Scientist: The target is a DUF3828 domain-containing protein from Rhodobacterales, possibly just one domain of it, and the binder is a nanobody.

Target: MKYSPIALSLFFWGSLGLGTANAQGVMFEYFATLSPRDTYSSEGVALNSVCAIVQQDRANVHRFGNPDGEEPDPFFTTSERRAMIQGKCDYDRTHHTVDRIRNRVIGFVFVRVYGSGGQVSRVEIQEAAG

Starting nanobody: QVQLVETGGGLVQPGGSLRLSCTASGFTDSVNFFTWYRQAPGKQRELVAVIRIKTGFRNYTDSVRGRFTISRDNTKNMVYLQMNSLKPEDTAVYYCNVVPDKSWGQGTQVTVSS

Predicted complex (target, then binder):
Amino acid sequence: MKYSPIALSLFFWGSLGLGTANAQGVMFEYFATLSPRDTYSSEGVALNSVCAIVQQDRANVHRFGNPDGEEPDPFFTTSERRAMIQGKCDYDRTHHTVDRIRNRVIGFVFVRVYGSGGQVSRVEIQEAAG
Amino acid sequence: QVQLVETGGGLVQPGGSLRLSCTASGFTDSVNFFTWYRQAPGKQRELVAVIRIKTGFRNYTDSVRGRFTISRDNTKNMVYLQMNSLKPEDTAVYYCNVVPDKSWGQGTQVTVSS
């Protein structure tokens, strides 16, 4: 049997230091498909933050027919709950993520939602593509 | 600790089929998804398919939708990728993983001859 020691250039997502988070604070998690559709409001206004895009993605899933065929989550089913996303997103801001979504450079994110008692404290967003 | 071993790759003609297998050991309740990724030479690794362990909800990248099927054997720690209607563009090393990501395995080579 031949060994092929491939020096994989592993782009690790799991090394992000979540110094204030722990597993006990996770409410739920889901995979999302962020498409160019999610980068615009229903009136066609460009959305300029990852947090607004994630909120729009959940509106598209729960209210507007789930056109990207995404996994529904158990919580963001109403506009009031989706609004809890605002101002709470944690993502790597050095990656020009809005432009990359708009240009289809990325499509999948893993979203982990922290909080308790029906309140959201943090929305962690990690790109699935390496 | 989850350890992942990919098998089932090979050489196949365009239009052919392959079934990849992923054996996961050390599985824990903290693992929520199984994933398949692929990496062609000179390209970034890309997500191909995902399945939620507890519900079986599945999703795919657009280039494989309708041709590939991710599945899981509920009685085993096995995840599969059924690949039908293979195209030369599907040539890549295929890797399975979980979410949160663990150490990548060696992968399994899929080559679709043109």

Where is the site?

Colleague: It spans the target's strand residues E29, Y30, F31, T33, F108, F110 and R112, and its loop residues G69 to E71 and A128 to G130. Numbering is sequential along each chain, with no antibody scheme. All structures and changes in binding here come from computation, not measurement.

Scientist: What happens with R to P at position 52 and F to L at 57, both in the nanobody's CDR2?

Colleague: Predicted affinity falls sharply, and no reliable pose emerges. R52 normally hydrogen-bonds to the target's E29 backbone and forms a salt bridge with E71, while F57 rests against E70 and E71. Proline cannot replace that charge and leucine lacks the ring, so either could be responsible.

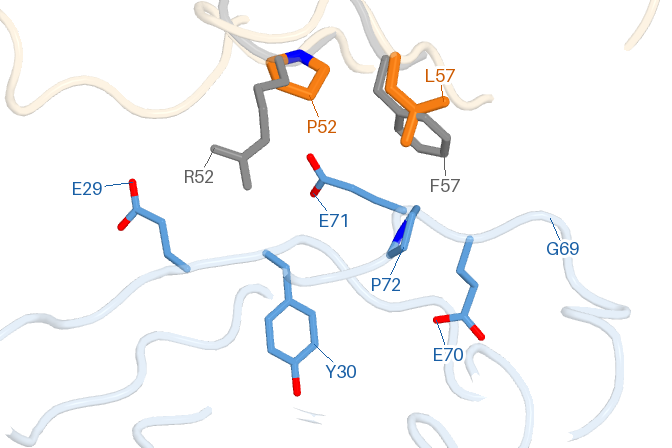
R52P and F57L laid onto the earlier pose near target E29, E70 and E71, with old side chains gray, new ones orange and target residues blue. Here and below, any dashes link polar atoms that lie close in one sampled model; the discussion ignores those that don't recur across predictions.

Scientist: And F to K at 57 alone?

Colleague: It ranks far worse than the start, with no trustworthy pose. Lysine might seem suited to the target's acidic E70 and E71, but a flexible chain probably cannot replace the ring's flat packing surface.

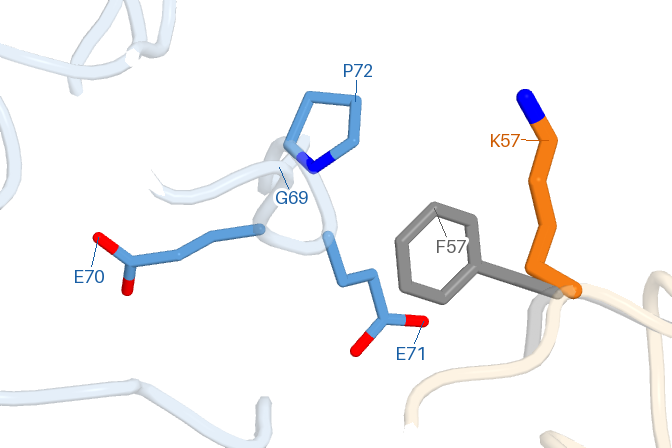
F57K laid onto the earlier pose beside target E70 and E71.

Scientist: What about F to M at 33 in CDR1, with D to L at 101 in CDR3?

Colleague: The pair is expected to reduce affinity. F33 lies against the target's Y30, F31 and F110, whereas methionine misses Y30. The pose shifts, and the nanobody's V99 leaves F31. Neither residue at 101 touches the target consistently, so the lost ring is a plausible but unisolated cause.

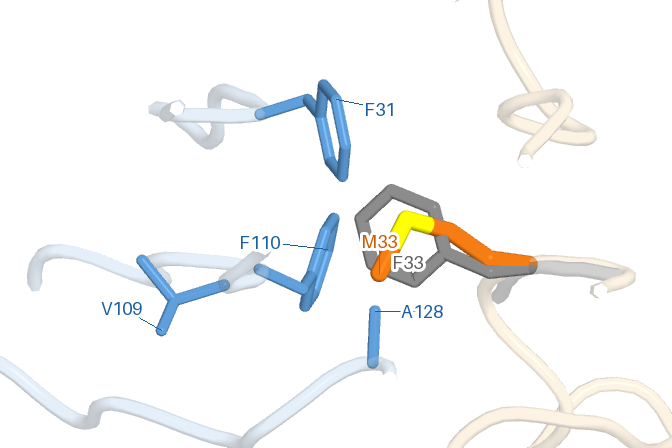
F33M near target F31 and F110, with the old binder laid onto the new pose.

Scientist: P to D at 100, in CDR3?

Colleague: Predicted affinity rises, making this the current lead. Proline only grazes the target's R112, while aspartate forms a salt bridge with it, which probably explains the gain. The pose also shifts: the nanobody's Y37, V50 and N59 reach target G130, F110 and F31, respectively, though V99 loses F31.

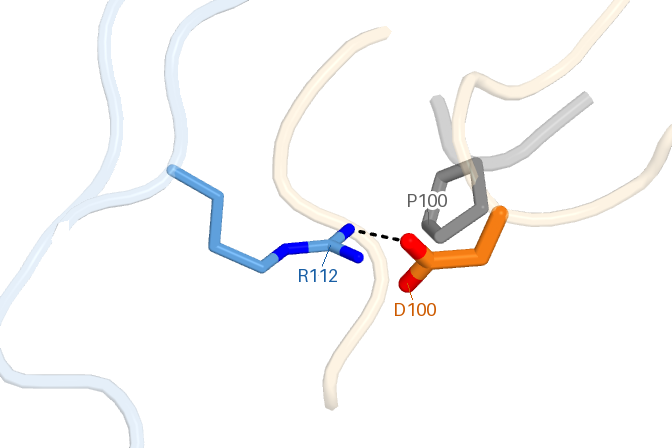
P100D beside target R112.

Scientist: On that lead, F to K at 57 with V to Y at 99 in CDR3?

Colleague: This candidate scores far below the lead. K57 trades packing on the target's E70 and E71 for contact with F31 and a salt bridge to E71. Y99 leaves F110 for E127 to A129, hydrogen-bonding to target R100 and E127. In the shifted pose, CDR1 loses its hydrogen bond to E29 and its packing on Y30. Lysine already fares badly alone, so tyrosine's share is unclear.

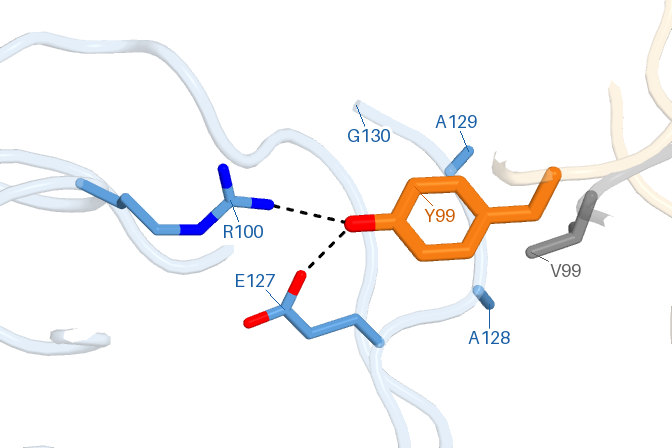
V99Y near target R100 and E127 to A129, with the old binder laid onto the new pose.

Scientist: F to T at 33, with V to I at 50 in CDR2?

Colleague: The predicted effect is strongly negative, and the pose becomes uncertain. In the lead, both positions contact the target's F31 and F110, with F33 also reaching E29 and Y30. Threonine is probably too small to cover that surface, though isoleucine may contribute.

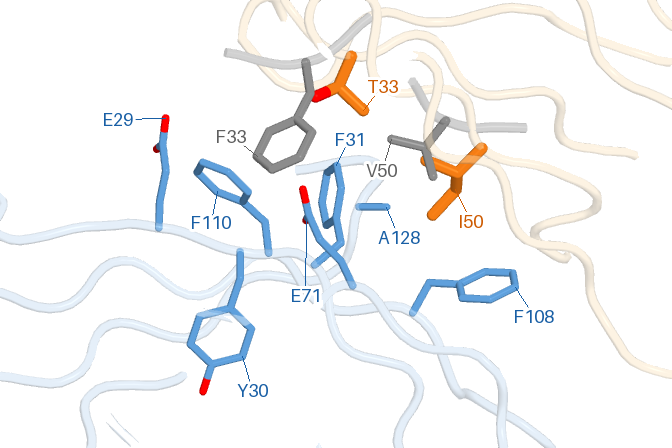
F33T and V50I near target Y30, F31 and F110.

Scientist: At the same positions, F to Y at 33 and V to F at 50?

Colleague: That ranks better and becomes the current lead, retaining D100. Y33 keeps the packing on target Y30, F31 and F110, gives up E29, and adds a hydrogen bond to E71. F50 stays on F31 and exchanges F110 for F108. Elsewhere, the nanobody's L47 gains A128 and V99 regains F31, while N59 loses target F31 and T33, and Y37 loses G130. Rings seem to suit this aromatic patch, but neither mutation can take sole credit.

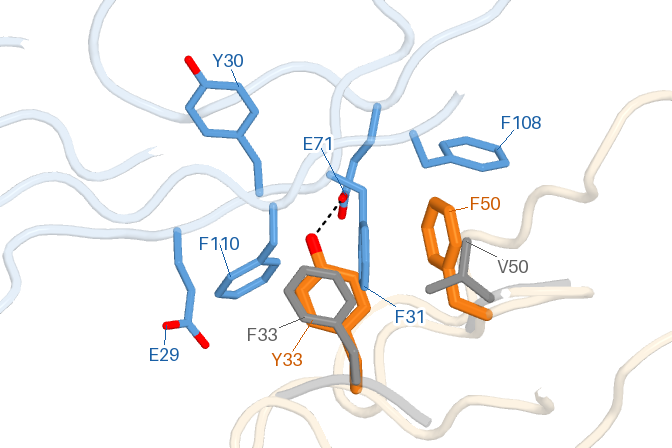
F33Y and V50F among target F31, E71, F108 and F110.

Scientist: F to K at 57 with N to Q at 59, both in CDR2?

Colleague: Predicted affinity falls steeply, leaving no dependable pose. The mutations replace the ring against target E70 and E71 and lengthen the amide beside F108. Given lysine's earlier showing, this says little about glutamine.

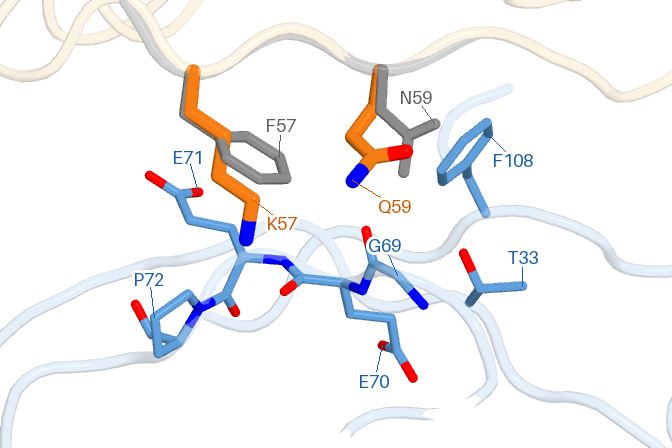
N59Q and F57K laid onto the earlier pose near target E70, E71 and F108.

Scientist: F to R at 57?

Colleague: Arginine scores far below the lead, also without a credible pose. As with lysine, positive charge apparently cannot make up for the ring's packing on target E70 and E71.

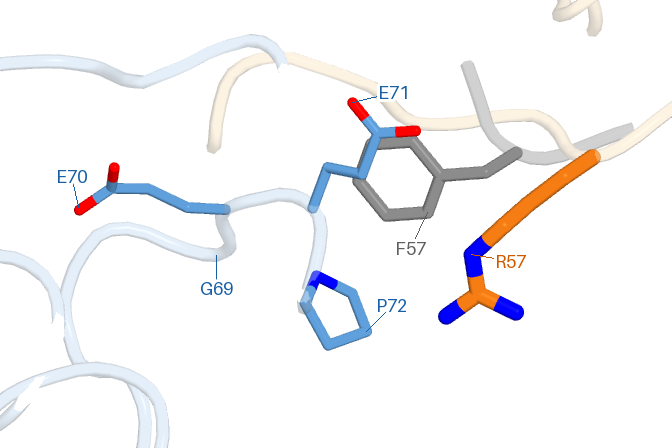
F57R beside target E70 and E71.

Scientist: F to W at 57?

Colleague: Predicted affinity is essentially unchanged, so the lead keeps phenylalanine. Tryptophan rests on the same target residues, E70 and E71. An aromatic face seems to be what matters, with no benefit from extra size.

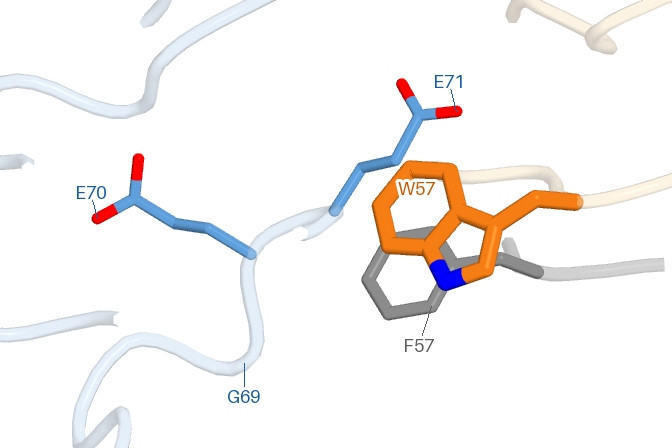
F57W beside target G69, E70 and E71.

Scientist: Y to L at 33, with T to V at 55 in CDR2?

Colleague: These are expected to reduce affinity greatly, and no pose is convincing. Leucine cannot reproduce tyrosine's hydrogen bond to target E71 or its ring against Y30, F31 and F110. T55 only brushes E71, so I suspect position 33 more, though the two are not separated.

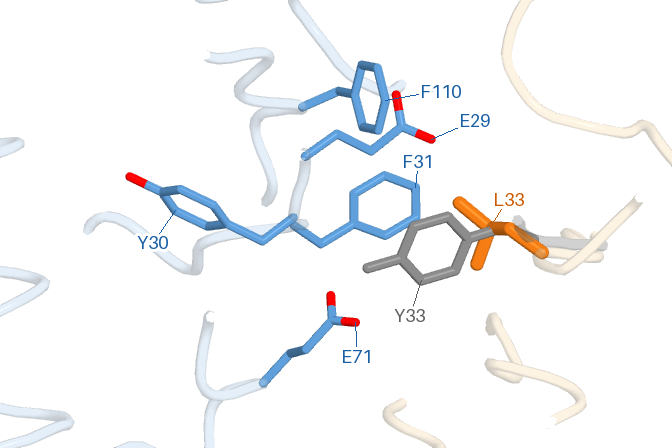
Y33L near target Y30, F31, E71 and F110.

Scientist: F to N at 50 and V to F at 99?

Colleague: The candidate ranks far worse. N50 keeps target F31 but loses F108, while F99 touches F31 and F110 just as valine does. The nanobody's Y33 loses F110 and Y37 loses A128, although F57 gains P72 and T61 gains F108. A polar amide may suit the aromatic patch poorly, or the larger ring at 99 may crowd its neighbours.

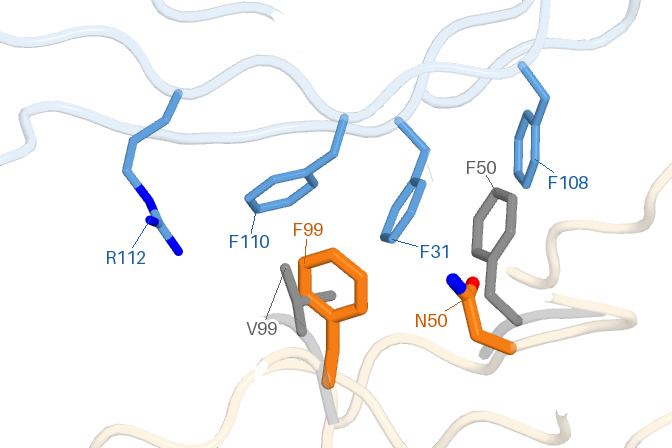
V99F and F50N near target F31, F108 and F110.

Scientist: K to N at 102, in CDR3?

Colleague: The predicted effect is neutral, and the lead stands. Neither side chain has a lasting contact with the target. The nanobody's Y37 loses a hydrogen bond to the target's A128 backbone, apparently at little cost.

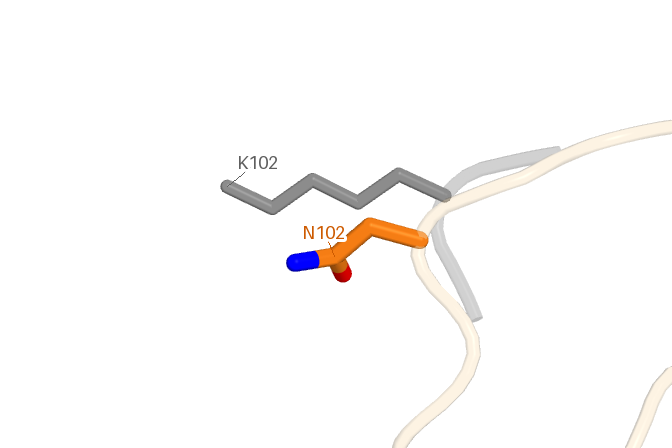
K102N, with no target residue close enough to be drawn.

Scientist: N to H at 59 and V to A at 99?

Colleague: Predicted affinity falls a long way. H59 keeps target F108 and adds a hydrogen bond to target T33, and A99 still touches F31 and F110. The nanobody's L47 loses A128, but the contacts do not explain so large a drop.

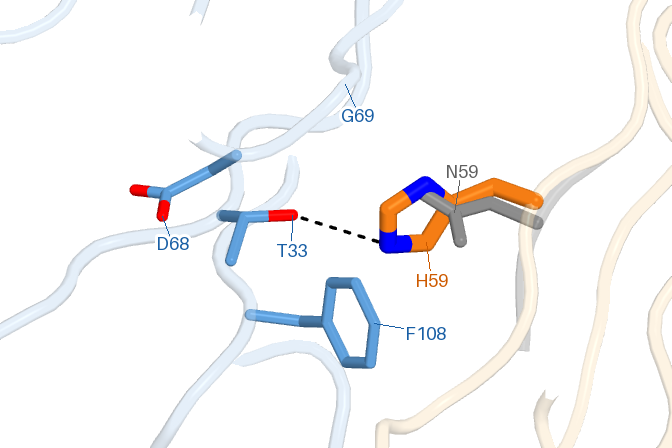
N59H near target T33 and F108.

Scientist: N to T at 32 in CDR1, with V to P at 99?

Colleague: Together they are expected to enhance affinity, and they join the current lead. T32 preserves the hydrogen bond to target E29 and adds packing there. P99 keeps F110 but leaves F31. The nanobody's Y33 gains a hydrogen bond to the F31 backbone, while Y37 loses A128 and A129. Proline may steady CDR3, but its effect cannot be separated from threonine's.

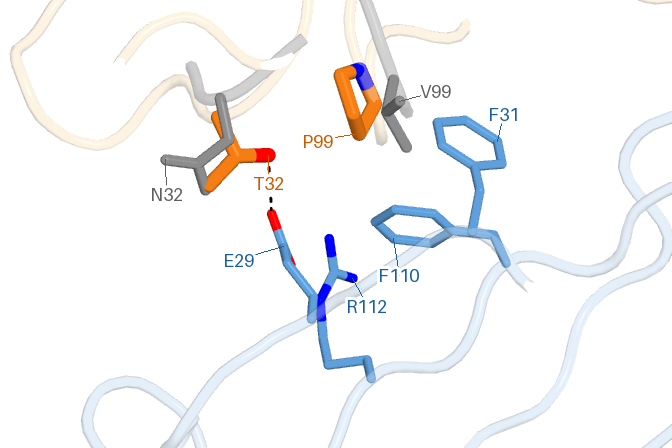
V99P and N32T near target E29, F31 and F110.

Scientist: F to G at 57?

Colleague: Glycine scores far below the lead, which keeps F57. Without a side chain, the packing on target E70 and E71 disappears, again suggesting that the ring matters.

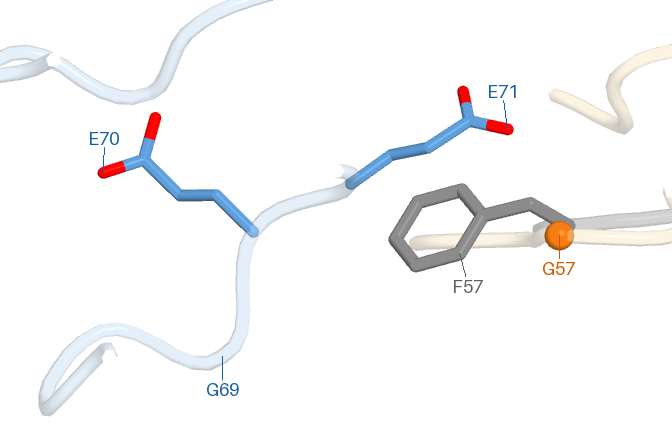
F57G beside target G69, E70 and E71.

Scientist: Which design is best overall?

Colleague: The one carrying T32, Y33, F50, P99 and D100. It ranks far better than the start, with a confidently predicted interface.

Final nanobody: QVQLVETGGGLVQPGGSLRLSCTASGFTDSVTYFTWYRQAPGKQRELVAFIRIKTGFRNYTDSVRGRFTISRDNTKNMVYLQMNSLKPEDTAVYYCNVPDDKSWGQGTQVTVSS

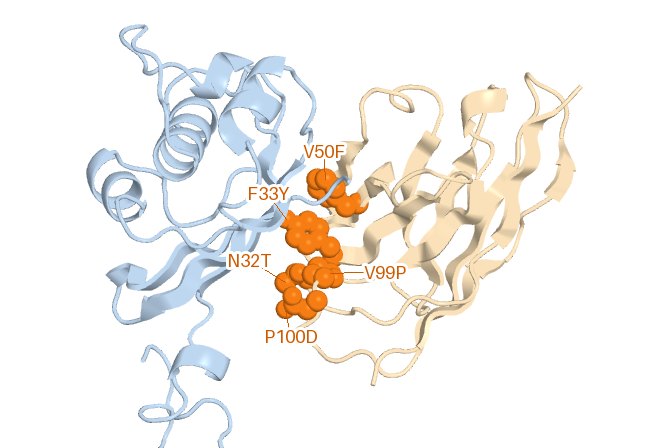
The final complex, with the target pale blue, the binder pale orange and side chains that differ from the start as orange spheres.

Scientist: So what does this target want from a binder?

Colleague: The predictions favor covering its F31, F108 and F110 with rings, Y33 and F50, flanked by the nanobody's T35, L47, N59 and P99. Around that patch, the best design makes polar contacts: T32 with target E29, Y33 with E71, R52 with E71 and the E29 backbone, and D100 with R112.

The clearest single-mutation evidence favors an acidic side chain at 100 and an aromatic one at 57. Avoid lysine, arginine or glycine at 57, however acidic the facing loop looks. Candidates that lose the ring at 33 or 50, or the arginine at 52, also rank worse, though each carries a second mutation.